# Reviewing a minibinder against a cyanobacterial transposase

A tryptophan, set on a helix among several arginines, was the most distinctive residue of the site examined here. The target was a transposase from Cyanobacteriota, or possibly one domain of it, and the binder was a helical miniprotein of 92 residues.

Target sequence: MRLSELDPLIPLNDLREELLKLPKGYLFYEEELVNFLSRRRWPESDRRIDRTTFWRWRNDNGIERQKVFSRLDLLKLCRICDHYRVDGTRNEYLSIMKQKKELALNR

Starting binder sequence: SKDAEEAVSLSSQLIKKYPKHKKELSKAYKLFKRVADSGADDDPSYKKMNEGMEIVYSVIKKVAPSLNVTLGVFDSMSLNDQMELIKEVLNQ

Here is the predicted structure of the unmutated complex.
Amino acid sequence: MRLSELDPLIPLNDLREELLKLPKGYLFYEEELVNFLSRRRWPESDRRIDRTTFWRWRNDNGIERQKVFSRLDLLKLCRICDHYRVDGTRNEYLSIMKQKKELALNR
Amino acid sequence: SKDAEEAVSLSSQLIKKYPKHKKELSKAYKLFKRVADSGADDDPSYKKMNEGMEIVYSVIKKVAPSLNVTLGVFDSMSLNDQMELIKEVLNQ
């Protein structure tokens, strides 16, 4: 499956189901992933996520610098992408991630 | 990089226009200058660019509050959009 063939606005739950059809350990190159995220962020323009923005999205999701990305990495990046598409703030996103981490630790 | 060189130029112009904020803006200028001089395309360079832009935002909030841009909105902007906002501040 190629990300360029998917509707960039595919709902996250449907995207998760499509990704489950891939072989275990399937990886995406950065270029393909950034192209998909850019189309998802600004569906009505040719705007592209710049390198500083992509770094921030990776950093805020704990994703290291890497040449290839997992299905989970893609889903996390889509989540932050969707958050910003609906005018969410970075502080709100980071608060959600901190709350999820604290909940997991406090079980 | 081209973006780092533009950020150097814009921060230098902000220092000239708002000398009251020279101390803060000089911190941002130095970060951008280090990225521009190194030419590196790595995570430390992206981190410096982000930190410099957030310093610039703290000054924009003080000198151009009428633009009504929150930190959350600013952080959601691309680097290019952030630099266009700086140009708007310089032209007010």

All structures and binding effects described here were predicted by computation, and none was measured in a laboratory. Each candidate made one change to the parent, meaning the best binder up to that point.

## 1. Y46D

With Y46D, in binder helix 3, the candidate was predicted to bind worse than the starting design. The change exchanged a broad aromatic ring for a short, negatively charged side chain. Neither version could be placed reliably on the target, so no contact could explain the loss, and Y46 stayed.

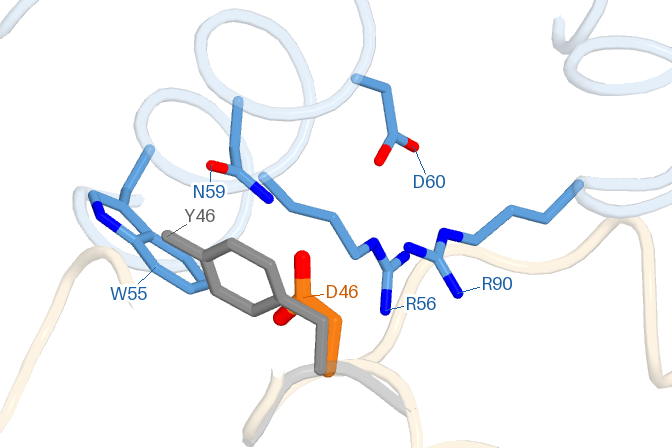
Y46D near target W55, R56, N59, D60 and R90, with the parent overlaid on the candidate's pose, the old side chain in gray, the new one in orange and target residues in blue. In every panel, a dashed line is a polar contact in that particular model; some don't hold up in repeat predictions, and the text doesn't count them.

## 2. K47Y

K47Y, at the next position of helix 3, was predicted to bind more weakly than the parent. It removed a flexible, positively charged side chain and added an aromatic one. The binder's placement remained uncertain, leaving the cause unknown. K47 was retained.

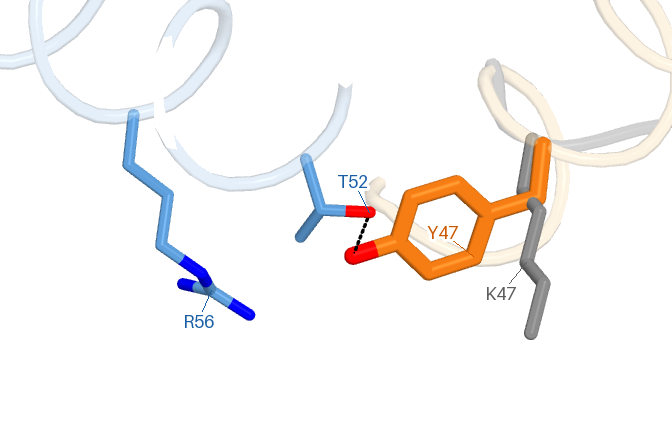
K47Y with target T52 and R56, the parent superimposed on the candidate's pose.

## 3. D43M

The candidate carrying D43M, also in helix 3, was predicted to bind worse. Methionine replaced a negative charge with a hydrophobic chain. That could be a disadvantage against an arginine-rich site, but there was no dependable model of either complex to support the idea. The change was dropped.

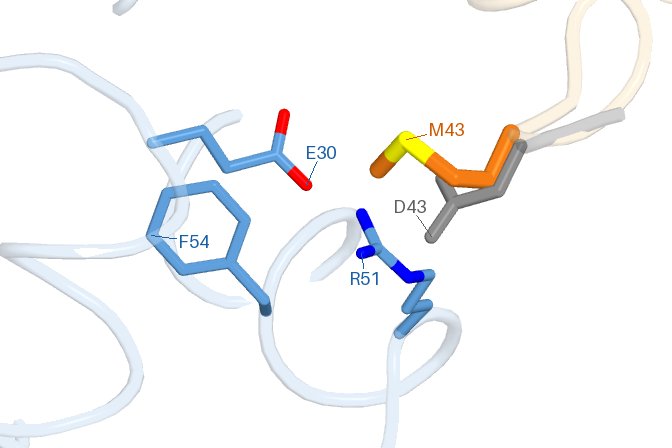
D43M with target E30, R51 and F54, the parent overlaid on the candidate's pose.

## 4. D43Y

D43Y put an aromatic ring at the same position and was predicted to bind more weakly than the parent. Again no trustworthy arrangement emerged. Tyrosine and methionine both removed the charge and added bulk, so either effect might have contributed. The starting design remained the parent.

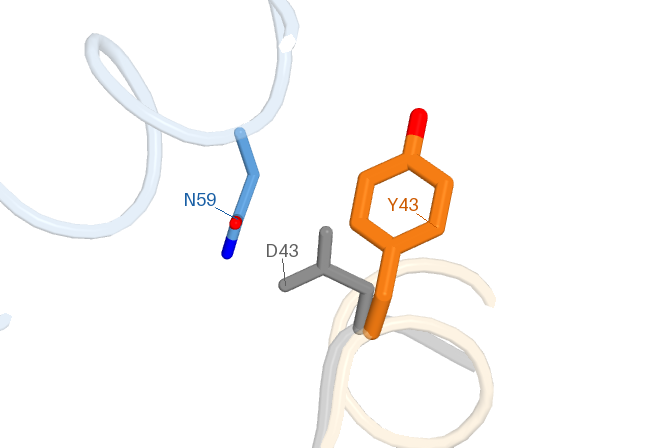
D43Y with target N59, the parent superimposed on the candidate's pose.

## 5. D75E

With D75E, in helix 4, the binder was predicted to bind far more tightly. Unlike its parent, it adopted a well-defined position on the target. The backbone of binder E75 hydrogen-bonded to target R56, while its side chain lay against target R90 and hydrogen-bonded to that residue's backbone.

Glutamate kept the negative charge and added a methylene group, which may have helped this particular sequence settle into place. Without a reliable parent complex for comparison, however, the contacts did not show that the extra length was required. D75E was carried forward.

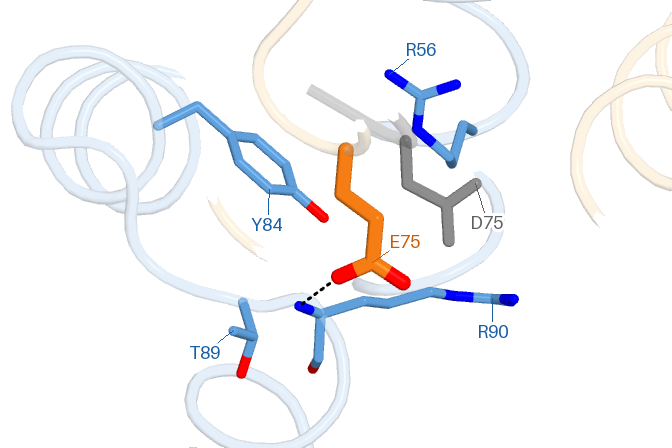
D75E with target R56, Y84, T89 and R90.

## 6. K47E

Reversing a charge in helix 3 with K47E gave a candidate predicted to bind worse. Both lysine and glutamate rested against target W55, so the contacts alone did not explain the difference. Lysine's long hydrocarbon stem and positive tip may have suited the electron-rich indole ring better than a carboxylate did. The parent kept K47.

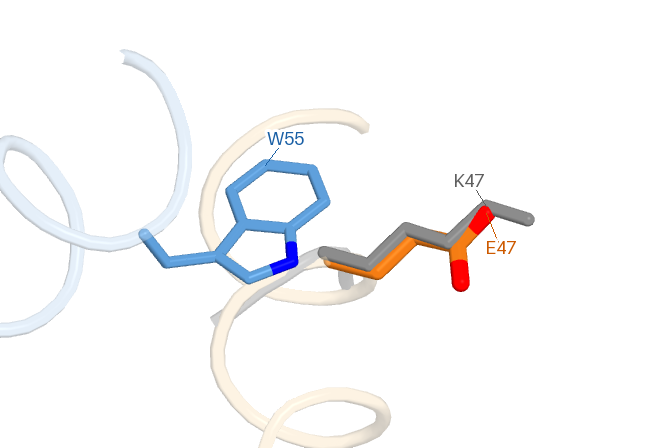
K47E beside target W55.

## 7. L71S

L71S, in helix 4, was predicted to bind more weakly. Leucine had only grazed target T89, and serine made no lasting contact with the target. Nearby, binder V73 also lost its packing against target D87. A large hydrophobic residue at position 71 may therefore have helped to position this stretch of helix, and L71 stayed.

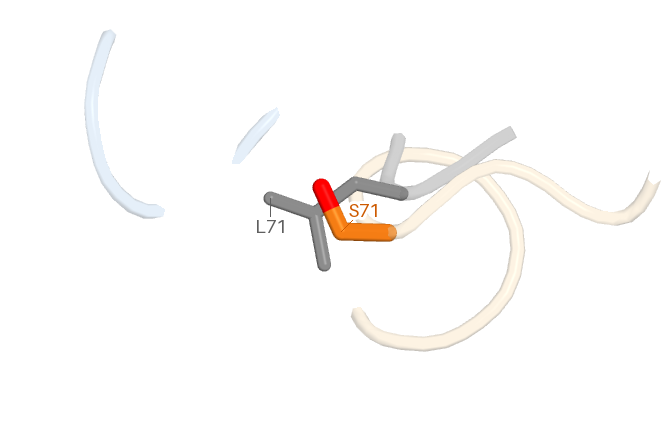
L71S, with no target residue near enough to be drawn.

## 8. S78T

The S78T candidate, changed in the loop between helices 4 and 5, was predicted to bind far better. Serine had touched target W42 and hydrogen-bonded to target R47. Threonine kept the W42 contact but gave up the hydrogen bond.

No new interaction accounted for so large a gain. The added methyl group may have fitted the tryptophan more snugly, or the branched side chain may have steadied the loop. S78T joined D75E in the parent.

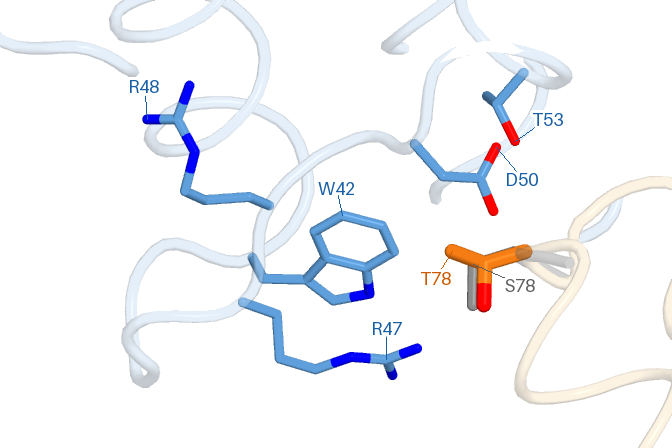
S78T with target W42, R47, R48, D50 and T53.

## 9. G72S

After G72S, in helix 4, the binder was predicted to bind far more weakly. Glycine had brushed the target loop formed by D87, G88 and T89. Serine gained a hydrogen bond to the D87 backbone, but binder V73 came away from D87, and binder S76 lost its hydrogen bond to the backbone of target Y84.

Having no side chain probably let glycine approach the loop closely, so that even a small addition displaced its neighbours. G72 was kept.

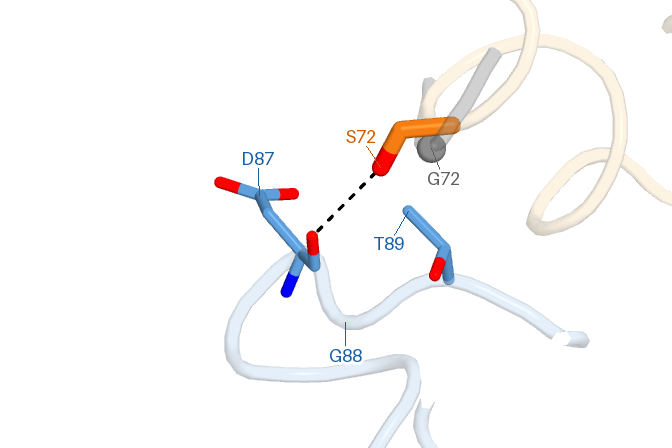
G72S with target D87, G88 and T89.

## 10. N50T

N50T, in helix 3, was predicted to bind more tightly. Asparagine had leaned on target W55 and hydrogen-bonded to target R56, whereas threonine packed against both. Elsewhere, the backbone of binder D41 lost a hydrogen bond to target R65.

A compact, branched side chain may have fitted the tryptophan and the arginine's stem well enough to outweigh the lost polar contacts. This candidate became the parent.

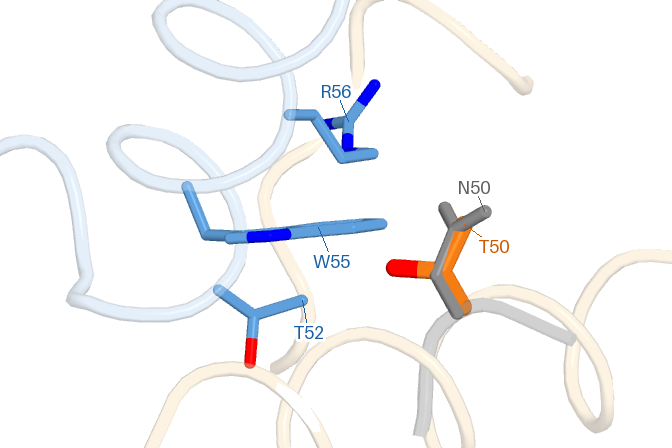
N50T with target T52, W55 and R56.

## 11. T50Q

Lengthening that side chain with T50Q produced a candidate predicted to bind far worse. Glutamine still contacted target W55 and R56, and the hydrogen bond from the binder D41 backbone to target R65 returned, so the contacts offered no clear cause. Threonine had now outperformed both amides, which suggested a preference for a short, branched, less polar residue. T50 stayed.

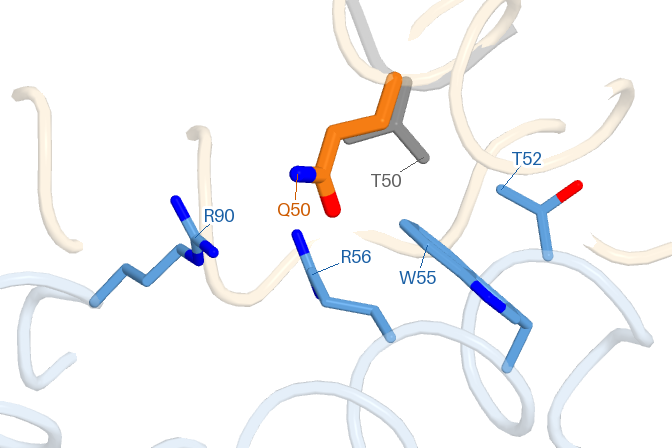
T50Q with target T52, W55, R56 and R90.

## 12. D41M

D41M, in the loop before helix 3, was predicted to bind about as well as the parent. Aspartate had formed a salt bridge with target R51. Methionine instead lay against R51, and its backbone hydrogen-bonded to target R65. Arginine offers a hydrocarbon stem as well as a charged tip, so the new interactions may have offset the lost one. The change was not adopted.

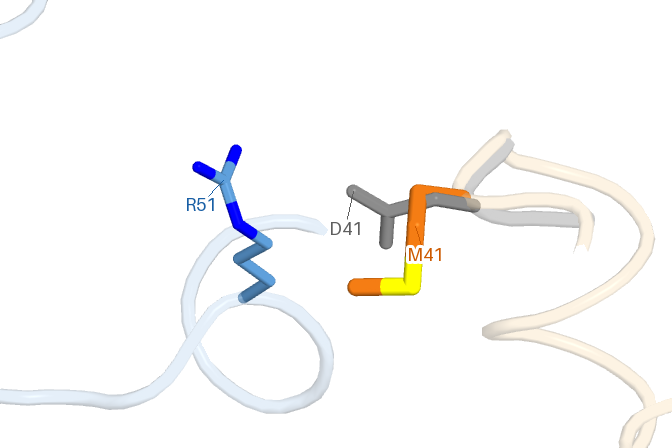
D41M beside target R51.

## 13. D43S

With D43S, in helix 3, the candidate was predicted to bind more weakly. Aspartate had sat against target W55 and formed salt bridges with target R58 and R65. Serine still touched W55 and added a hydrogen bond to it, but the salt bridges disappeared, as did the packing of binder T50 against W55.

A small neutral residue had thus fallen short, as the bulky methionine and tyrosine had earlier. Negative charge was the likeliest common factor, and D43 was retained.

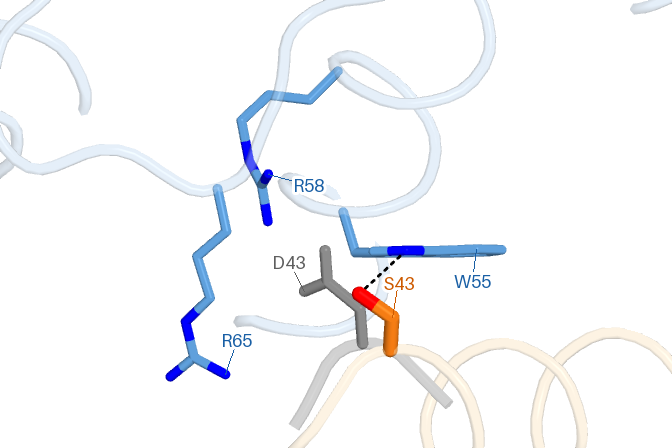
D43S with target W55, R58 and R65.

## 14. S76M

S76M, in helix 4, was predicted to bind far worse. Serine had nestled against target Y84 and hydrogen-bonded to its backbone, while its own backbone bonded to target R41. Methionine contacted target Y84 and D87 but made neither hydrogen bond.

The effects spread along the helix: binder L71 left target T89, binder V73 left target D87, and the binder E75 backbone lost its bond to target R56. New contacts from binder D41 to target R65, and from binder L79 to target T52 and T53, did not compensate. The longer side chain probably shifted helix 4 out of a close fit. S76 stayed.

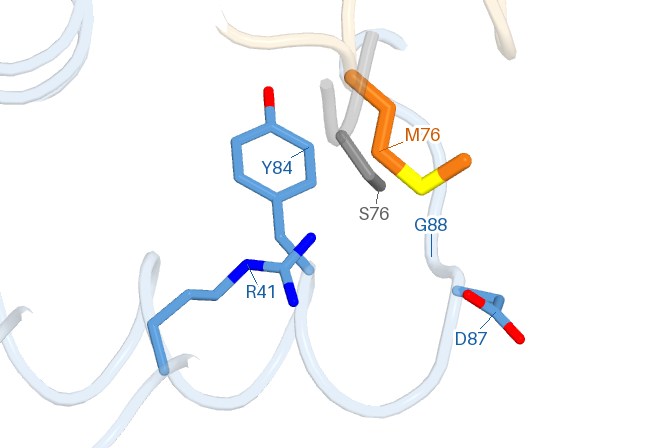
S76M with target R41, Y84, D87 and G88.

## 15. E75D

E75D restored the original residue in helix 4 and left predicted binding essentially unchanged. Aspartate preserved the hydrogen bonds to target R56 and the R90 backbone, and also packed against target T89 and R90. Binder E54 gained a salt bridge with R90 and binder L79 met target T52, while binder T50 lost contact with R56.

With T78 and T50 present, either acid apparently served, so the large earlier benefit of glutamate seemed to depend on the surrounding sequence. The parent kept E75.

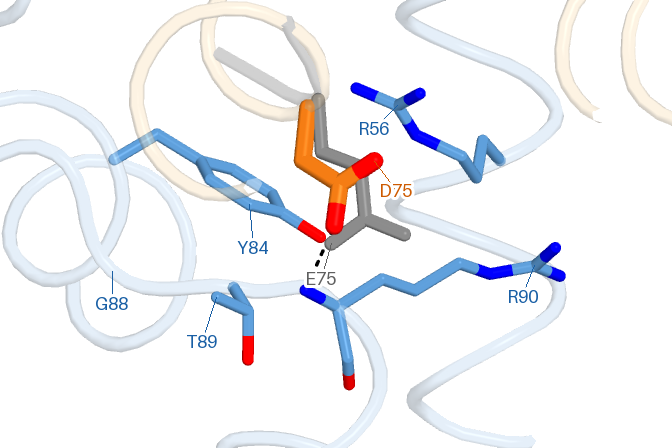
E75D with target R56, Y84, G88, T89 and R90.

## 16. D81N

The D81N candidate, changed in helix 5, was predicted to bind far more weakly. A salt bridge with target R47 became a hydrogen bond, and no other contact changed. Because asparagine is close to aspartate in size and shape, the result pointed strongly to the negative charge as the useful feature. D81 remained.

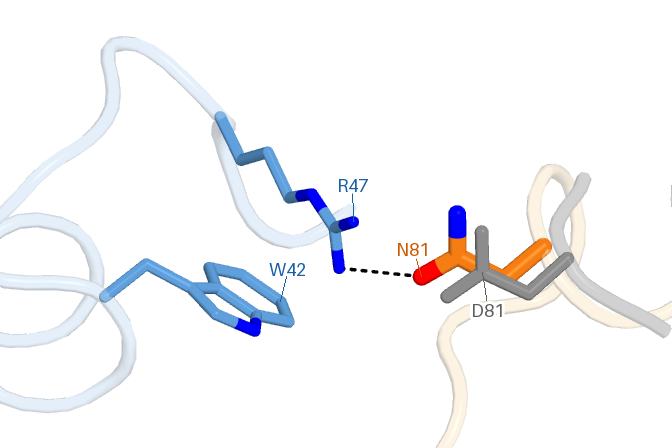
D81N with target W42 and R47.

## 17. L71F

With L71F, in helix 4, the binder was predicted to bind about as tightly as the parent. Leucine had rested on target T89 in this parent, whereas phenylalanine found no consistent partner. Binder V73 lost contact with target D87, and binder E75 lost its hydrogen bonds to target R56 and R90. Binder D3 also came near the like charge of target D50.

New hydrogen bonds from binder T50 to target R56, and from the binder D41 backbone to target R65, may have balanced these costs. Compared with serine, a large hydrophobic residue seemed tolerable here, but the change was not carried forward.

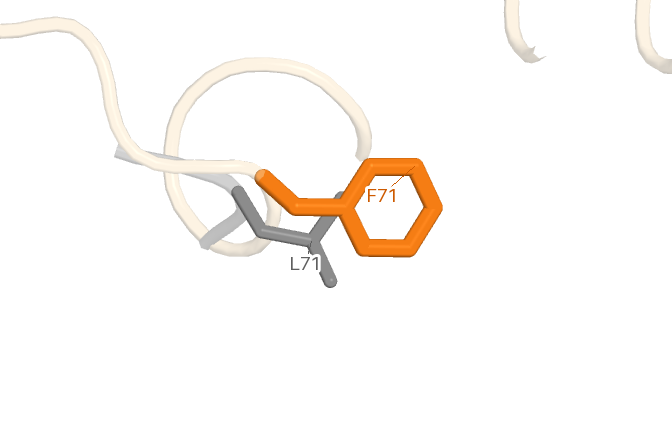
L71F with the parent overlaid on the candidate's pose and no target residue near enough to be drawn.

## The final design

The best design came from candidate 10 and combined N50T, D75E and S78T. It was predicted to bind far more tightly than the starting design, with a confidently modelled interface.

Final binder sequence: SKDAEEAVSLSSQLIKKYPKHKKELSKAYKLFKRVADSGADDDPSYKKMTEGMEIVYSVIKKVAPSLNVTLGVFESMTLNDQMELIKEVLNQ

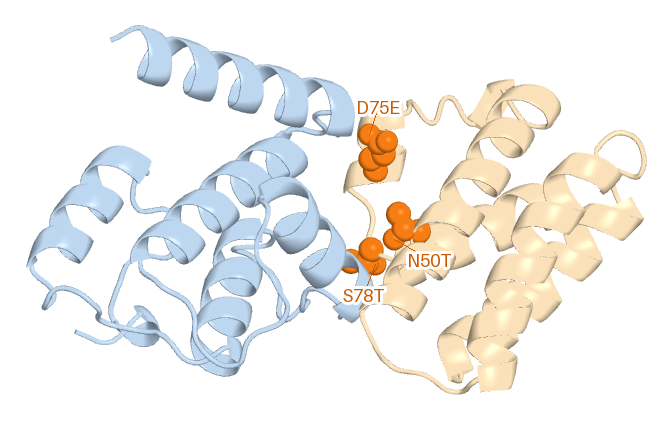
The whole final complex, with the target in pale blue, the binder in pale orange and the side chains changed by N50T, D75E and S78T as orange spheres.

## What this target wanted from a binder

The predictions favored acidic side chains at specific arginines: binder D43 opposite target R58 and R65, and binder D81 opposite target R47. Neutral replacements weakened predicted binding at both positions. Binder position 41 was more forgiving, accepting methionine beside target R51, and position 75 took either acid beside target R90 once T50 and T78 were present.

Around the tryptophans, the predictions favored close packing. Binder Y46, K47 and T50 lay against target W55, and binder T78 against target W42. Threonine was the best residue tried at positions 50 and 78, although each change gave up a hydrogen bond. The backbones of binder M77 and L79 added bonds to target R56 and D50, respectively.

Along the target stretch from Y84 to T89, the predictions favored glycine at binder position 72, a small hydrogen-bonding serine at 76 and a large hydrophobic residue at 71. They argued against adding bulk at 72 or 76, shrinking 71 to serine, placing an amide at 50 or an acid at 46 or 47, and removing the charge at 43 or 81.